# A minibinder against a GIY-YIG domain-containing protein

The surface our binder covered ran across a helix, a neighbouring strand and loop, and a second helix near the end of the target chain. It mixed leucines and valines with asparagines and charged side chains, and it belonged to a GIY-YIG domain-containing protein.

Here was the target: MNWVVYMLKCNDSSIYTGISNNLNRRLVTHVNGNGSKYVRARLPFKLIYTEERLSRSKAIKREIEIKKLDKKNKELLVKSYNKKRSHNEYF

And here was the starting minibinder, 91 residues long: NNQKEPKPSKEQIDLIKNIYSHLHSRDQLQFVILIATTLRYIKQGKPEKIAKLFNDEWTQALLRRFAAKLGEDVYERLKEELGKLLEEHMQ

Backbone model:
């Protein structure tokens, strides 16, 4: 079972970090305003980052590491993620 | 706004599922957000927010990847069917 650490860019440009083992369902929950209070107050959002982990504990550890980053460093992580998508996949 | 729930037809659901199944996993997540957000705005009766959503650069980039992978006709069909659902809901 794969866990995913993810980041959402909220309507106020803030970044929300979370984890899930069913990201499709979690994203629908957020969209419908039934997720976190933070995201609900800041709809709509965009998915800007995902990172897979093999276990919940590894995902929690990574989530904690990411949450300690300031916004600038979170944005650098997203920039690196976008480079990999553009280079490897298509466009 | 809960006056009525948008209820896509079986044909609309099959189109959405078909698009989803042919997208790369990263695009599948963004597609889920796009569809869920559109349905929420239809339920709320807010066509201006749907227009803003589809004119956003993040959405346009996703739609270009759809067209490159699945053909422009599939993207145009999706827009047409979502428009029918919106029109039905507003009547």
């Amino acid at each position: 079972m794969n866990w995913v650490v993810y980041m959402l860019k909220c309507n106020d440009s803030s970044i929300y970090t979370g984890i899930s083992n069913n990201l499709n369902r979690r994203l629908v929950t957020h969209v419908n305003g039934n997720g976190s209070k933070y995201v609900r107050a800041r709809l709509p959002f965009k998915l800007i980052y995902t990172e897979e982990r093999l276990s919940r504990s590894k995902a929690i550890k990574r989530e904690i590491e990411i949450k300690k980053l300031d916004k600038k460093n979170k944005e650098l992580l997203v920039k690196s993620y976008n480079k990999k998508r553009s280079h490897n996949e298509y466009f | 706004n809960n006056q009525k729930e948008p209820k896509p037809s079986k044909e609309q659901i099959d189109l959405i599922k078909n698009i989803y199944s042919h997208l790369h996993s990263r695009d599948q997540l963004q597609f889920v957000i796009l569809i869920a957000t559109t349905l929420r705005y239809i339920k709320q009766g807010k066509p201006e927010k749907i227009a803003k959503l589809f004119n956003d650069e993040w959405t346009q980039a996703l739609l270009r990847r759809f067209a490159a992978k699945l053909g422009e006709d599939v993207y145009e069909r999706l827009k047409e069917e979502l428009g029918k659902l919106l029109e039905e809901h507003m009547q």

Every structure and outcome here was computed, not measured, with each effect judged by comparing predicted interfaces. In each round, replacements were made in the best design so far, which I will call the template, and the variant was compared with it. Replacements always refer to the binder.

## Tyr20→Leu, Arg40→Leu and Arg65→Val

The first round combined Tyr20→Leu, Arg40→Leu and Arg65→Val, and it ranked far worse than the starting design. Tyr20 had hydrogen-bonded to target Asn24 and Arg40 to the backbone of target Asn32, while Arg65 had sat near the like-charged target Arg85. The variant could not be placed reliably on the target. Leucine side chains cannot form hydrogen bonds, a plausible cost, though no replacement was tested separately.

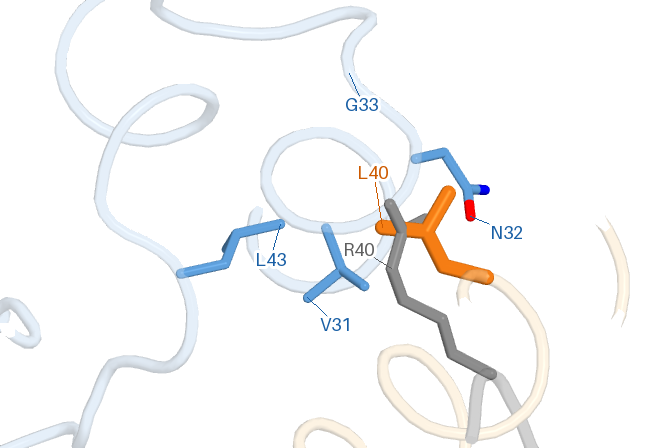
Arg40→Leu, with the old side chain gray, the new one orange, and target Val31, Asn32, Gly33 and Leu43 blue. Each close-up shows one of several predicted models, with close polar atoms joined by dashes; the text follows the consensus of the predictions, so the two can differ.

## Ile33→Leu

With Ile33→Leu alone, predicted affinity fell sharply. Ile33, on the binder's second helix, had nestled against target Leu27, Phe45 and Leu47, and with leucine the binding arrangement became uncertain. These side chains are isomers that branch at different carbons, so I would infer that this hydrophobic patch was sensitive to shape.

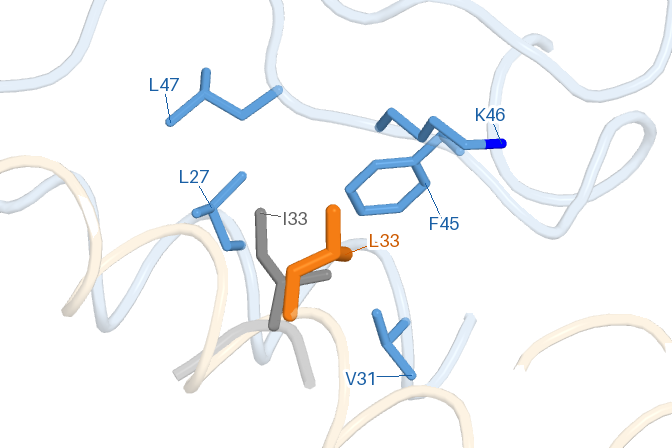
Ile33→Leu among target Leu27, Val31, Phe45, Lys46 and Leu47.

## Asp27→Tyr, Arg40→Met and Trp58→Met

Next came Asp27→Tyr, Arg40→Met and Trp58→Met, which together ranked much lower. Asp27 had formed a salt bridge with target Arg85, and Trp58 had lain against target Lys46 and Ile48. The new side chains could supply neither that bridge nor Arg40's hydrogen bond, but without a dependable model of the complex, the cause stayed open.

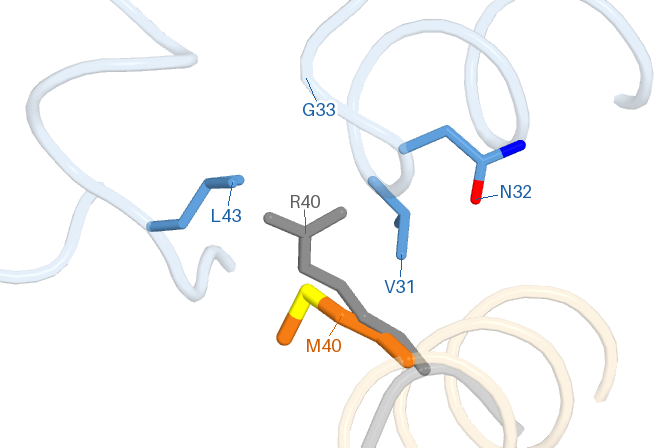
Arg40→Met beside target Val31, Asn32, Gly33 and Leu43.

## Phe54→Trp

Phe54→Trp left the ranking about where it was. Neither aromatic residue, on the third helix, made a lasting contact with the target, so the larger ring presumably had nothing to add. The template kept phenylalanine.

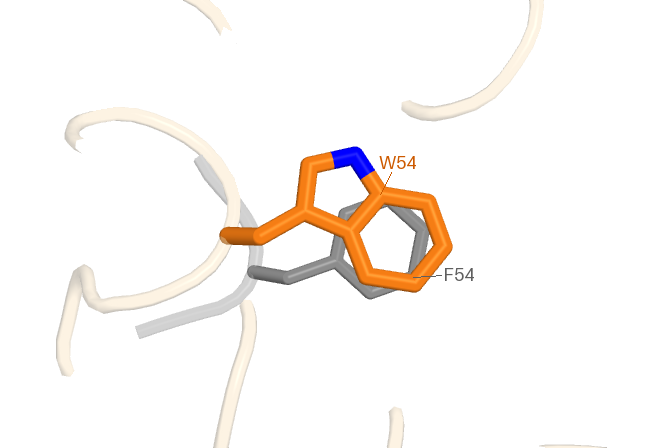
Phe54→Trp, with no target residue near enough to draw.

## Arg26→Ala, Gln30→Met and Asp56→Met

Predicted affinity decreased steeply with Arg26→Ala, Gln30→Met and Asp56→Met. Arg26 had formed a salt bridge with target Glu89, as had Asp56, in a loop, with target Lys46, whereas Gln30 had only grazed target Leu47. No trustworthy placement emerged. Losing the charge pairs may have mattered, but their effects could not be separated.

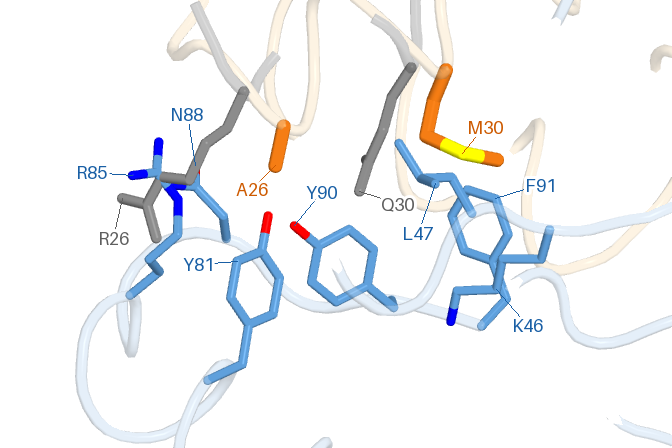
Arg26→Ala and Gln30→Met near target Lys46, Leu47, Tyr81 and Arg85.

## Asp27→Thr and Val32→Ala

The pair Asp27→Thr and Val32→Ala ranked far worse. Threonine lacked the charge that had paired with target Arg85, and alanine shortened a side chain that had brushed target Asn24 and Val28. The binder's position was again unresolved, and either replacement could have contributed. The starting design remained the template.

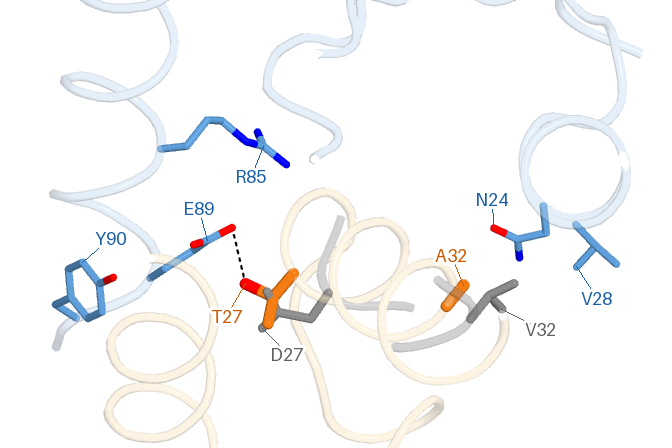
Asp27→Thr and Val32→Ala with target Asn24, Val28, Arg85 and Glu89.

## Asp27→Ala and Gln30→Glu

With Asp27→Ala and Gln30→Glu, predicted affinity rose, and this variant became the template. Ala27 gave up the salt bridge to target Arg85, and Glu30 only skimmed target Leu47, as glutamine had. Those contacts did not explain the gain. Notice, though, that the pair moved a negative charge about one turn along the helix while preserving the net charge.

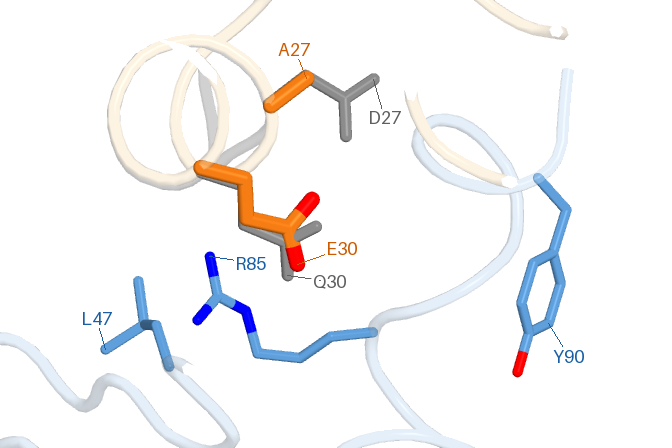
Asp27→Ala and Gln30→Glu near target Leu47, Arg85 and Tyr90.

## Trp58→Asp

Trp58→Asp ranked higher and was carried forward. The tryptophan, on the fourth helix, had rested against target Lys46. Aspartate kept that contact and added a salt bridge. A lysine offers both a hydrocarbon stem and a positive tip, and pairing with the tip was apparently worth more here than a broad aromatic ring.

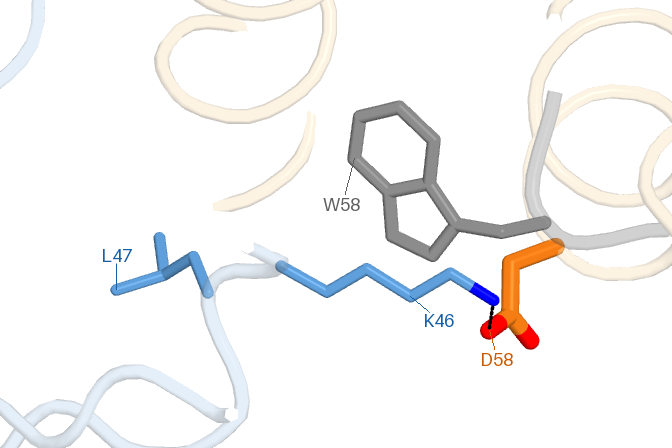
Trp58→Asp beside target Lys46 and Leu47.

## Ser25→Tyr, Tyr41→Ile and Asp56→Glu

The variant bearing Ser25→Tyr, Tyr41→Ile and Asp56→Glu ranked worse. Tyr25 gained only glancing contact with target Val4 and Leu23, Ile41 lost a light touch on target Pro44, and binder Arg26 left target Ile48. Glu56 kept its charge but no longer bridged to target Lys46. Side-chain length may therefore have mattered at 56, although this round did not isolate it.

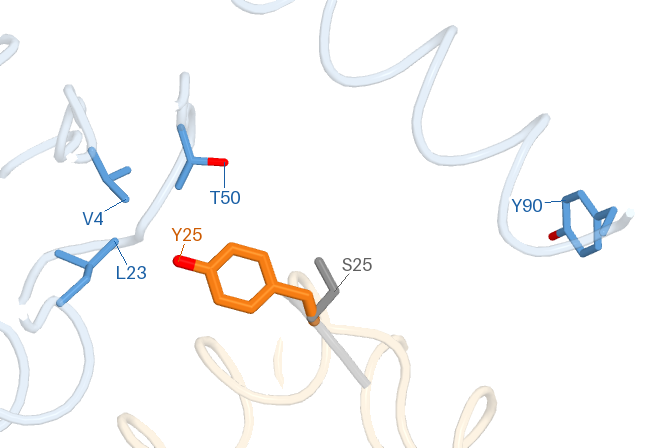
Ser25→Tyr with target Val4, Leu23, Thr50 and Tyr90.

## Arg26→Ser, Ala27→Glu and Arg65→Tyr

Predicted affinity fell with Arg26→Ser, Ala27→Glu and Arg65→Tyr. In the template, Arg26 had hydrogen-bonded to the target's Asn82 and Leu47 backbone, and had lain along its Leu47, Ile48 and Arg85. Serine retained only the Arg85 contact. Glu27 gained a hydrogen bond to target Tyr90, Tyr65 brushed target Ser86 and Tyr90, and binder Arg40 settled against target Asn32. Perhaps these could not make up for the long reach of Arg26.

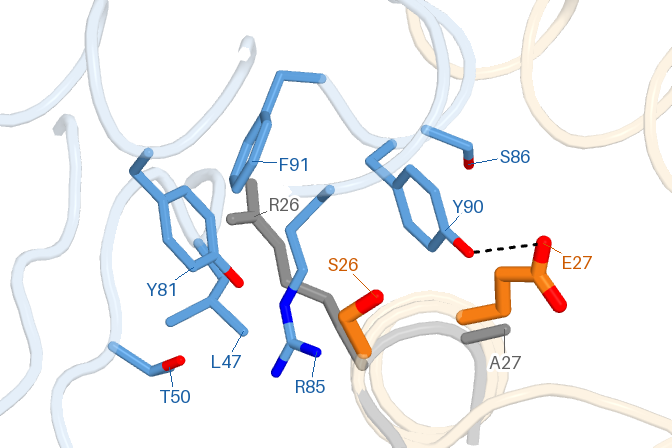
Arg26→Ser and Ala27→Glu near target Leu47, Tyr81, Arg85 and Tyr90.

## Leu23→Glu, Leu29→Arg and Arg65→Gly

Together, the binder replacements Leu23→Glu, Leu29→Arg and Arg65→Gly ranked far lower. Arg29 still met target Leu23, Leu27 and Leu47, but lost target Asn24. The whole binder shifted: its Phe66 reached target Phe91, while its Tyr20 and Arg26 lost their hydrogen bonds to target Asn24 and Leu47. A long, charged side chain among leucines was one suspect, and a helix-loosening glycine was another.

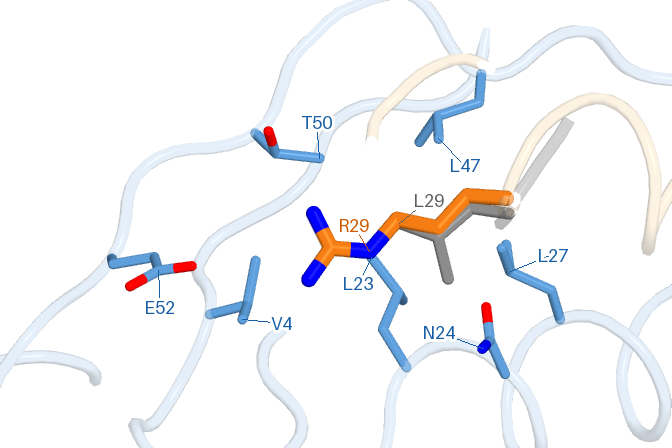
Leu29→Arg among target Leu23, Asn24, Leu27 and Leu47.

## Ser25→Met

Predicted affinity held roughly steady with Ser25→Met, which was not kept. Serine had made no persistent contact, and methionine only just reached target Glu52 and Glu89, charged partners with little to offer it. Binder Arg40 also gained contact with target Asn32, without evident benefit.

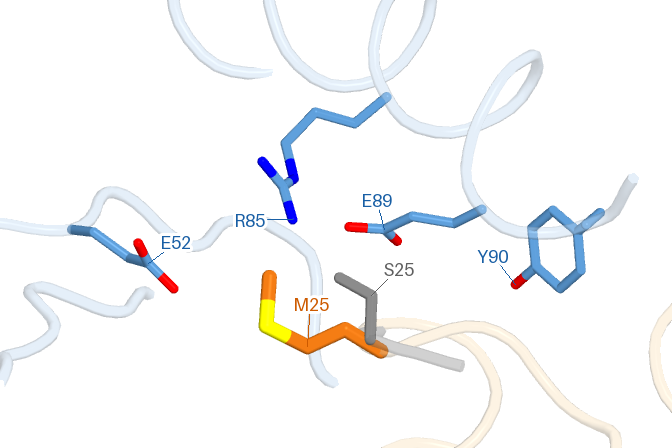
Ser25→Met near target Glu52, Arg85, Glu89 and Tyr90.

## Val32→Ile

Val32→Ile ranked about level with the template. Both side chains made only faint contact with target Asn24 and Val28, so the extra carbon apparently filled no useful space. Valine stayed.

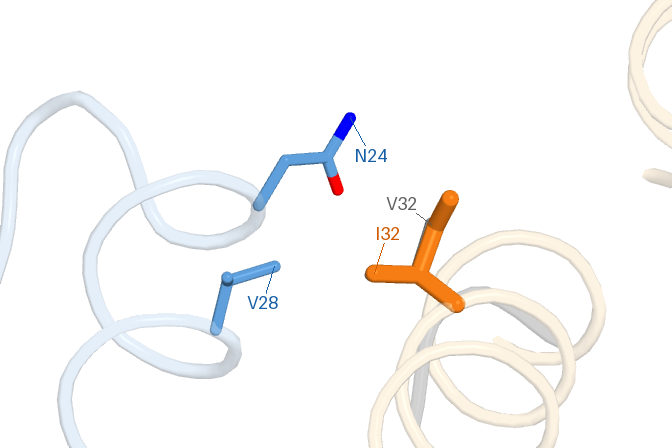
Val32→Ile beside target Asn24 and Val28.

## Leu29→Ser

Leu29→Ser increased predicted affinity and entered the template. Leucine had pressed against target Leu23, Asn24, Leu27 and Leu47. Serine exchanged all that packing for a hydrogen bond to Asn24, and binder Val32 now sat firmly against the same asparagine. My reading is that a small hydroxyl suited the polar amide and let the neighbouring turn of helix seat better, even with so many leucines nearby.

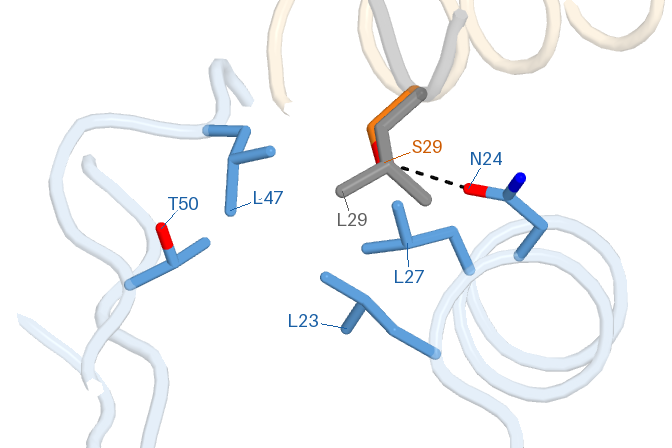
Leu29→Ser with target Leu23, Asn24, Leu27, Leu47 and Thr50.

## Ala27→Asp

Ala27→Asp made little difference to the ranking, and alanine was retained. Aspartate did restore the salt bridge to target Arg85, where alanine had no stable partner. Charged groups must shed water to pair, which may be why this bridge brought no clear advantage.

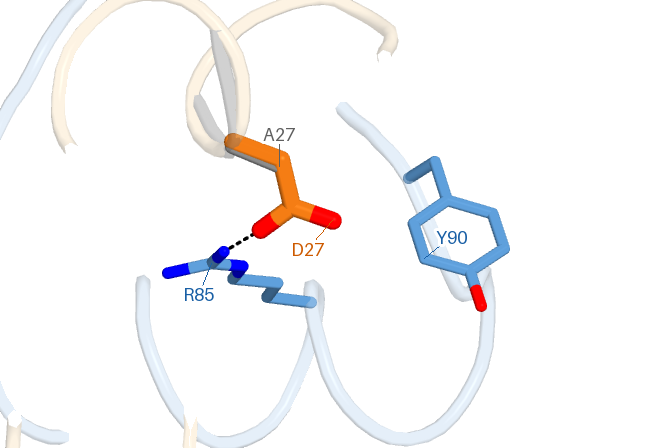
Ala27→Asp beside target Arg85 and Tyr90.

## Ser29→Trp, Thr37→Tyr and Asp58→Trp

With Ser29→Trp, Thr37→Tyr and Asp58→Trp, predicted affinity decreased. Trp29 spread over target Val4, Leu23, Asn24, Leu27, Leu47 and Thr50. Tyr37 went beyond threonine's light touch on target Val31, covering Pro44 and Phe45 too and hydrogen-bonding to the latter's backbone. But target Asn24 lost its hydrogen bond from Ser29 and its packing from Val32, and target Lys46 lost its bridge to Asp58. The added bulk seemingly did not repay those losses.

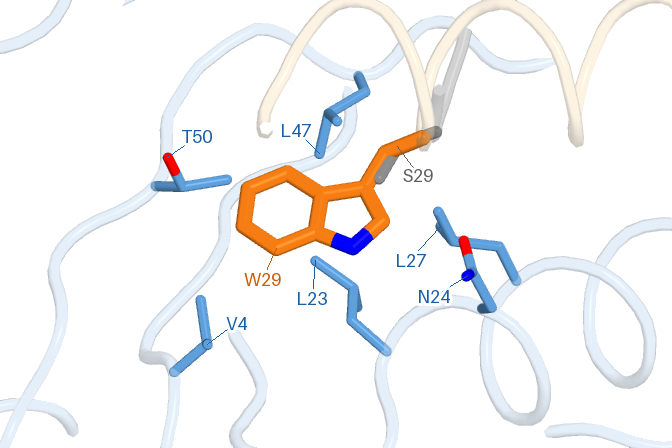
Ser29→Trp among target Val4, Leu23, Asn24, Leu27, Leu47 and Thr50.

## Arg40→Thr and Tyr41→Trp

Arg40→Thr with Tyr41→Trp ranked lower. Arg40 had leaned on target Val31 and hydrogen-bonded to the target backbone at Val31 and Asn32. Threonine bonded only to Asn32, while Trp41 made fuller contact with target Pro44. Weaker anchoring to that backbone was a reasonable explanation, though the tryptophan could also have played a part.

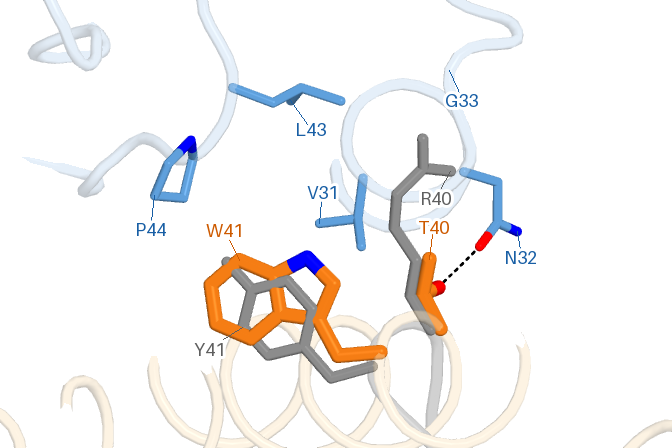
Arg40→Thr and Tyr41→Trp near target Val31, Asn32, Leu43 and Pro44.

## Phe54→Trp and Tyr75→Val

The ranking was essentially unchanged by Phe54→Trp and Tyr75→Val. These positions, on the third and fifth helices, had no sustained contact with the target before or after, and the template stayed as it was.

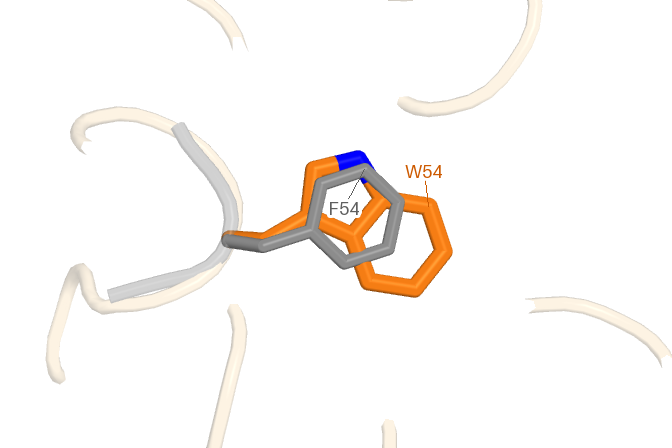
Phe54→Trp, with no target residue within drawing range.

## Ala27→Asp, Phe66→Ile and Tyr75→Val

The combination of Ala27→Asp, Phe66→Ile and Tyr75→Val ranked better and became the template. Asp27 paired with target Arg85, although it also lay near the negative target Glu89. Positions 66 and 75 had no consistent target contact in either design. Elsewhere, binder Arg26 traded target Ile48 for Tyr81, and binder Ala36 gained target Val28. A subtle repacking of the binder was possible. Only Phe66→Ile had not appeared in a neutral round, but it was never tested alone, so the credit belonged to the combination.

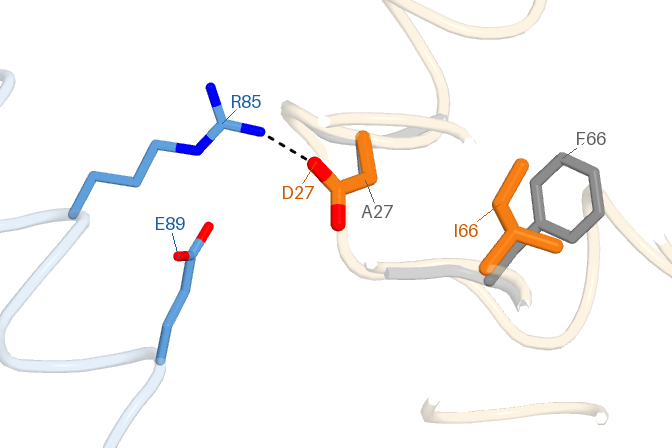
Ala27→Asp and Phe66→Ile with target Arg85 and Glu89.

## The resulting design

That variant was the best overall and ranked far better than the start, with a confidently predicted interface. It differed from the start by Leu29→Ser, Gln30→Glu, Trp58→Asp, Phe66→Ile and Tyr75→Val.

Its sequence was: NNQKEPKPSKEQIDLIKNIYSHLHSRDQSEFVILIATTLRYIKQGKPEKIAKLFNDEDTQALLRRIAAKLGEDVVERLKEELGKLLEEHMQ

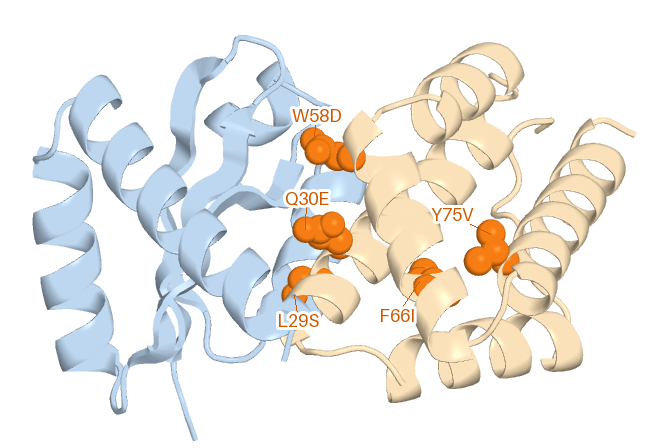
The whole final complex, with the target pale blue, the binder pale orange, and side chains that differ from the start as orange spheres.

## What the predictions favored

So what did this target want? The binder's second helix carried most of the interface, with Val32, Ile33 and Ala36 covering the target's Leu27, Val28, Val31 and Phe45. The predictions favored an exact hydrophobic shape at 33, where even leucine ranked far below isoleucine. At 29 they favored a small hydrogen-bonding serine, which joined binder Tyr20 in engaging target Asn24.

Around that centre, they favored aspartate over tryptophan at 58, facing target Lys46 alongside binder Asp56. Binder Asp27 and Glu30 both bridged to target Arg85 in the final model, and binder Arg65 to target Glu89, though Asp27 alone had been neutral. The long, hydrogen-bonding arginines at binder positions 26 and 40 looked worth keeping, as did Asp56: every variant that replaced one ranked lower, albeit always in company with other changes.

The predictions gave no reward for extra bulk at 25, 32 or 54, and they disfavored the variants with arginine or tryptophan at 29. Above all, they argued against giving up the polar partners of target Asn24 and Lys46 merely to cover more surface.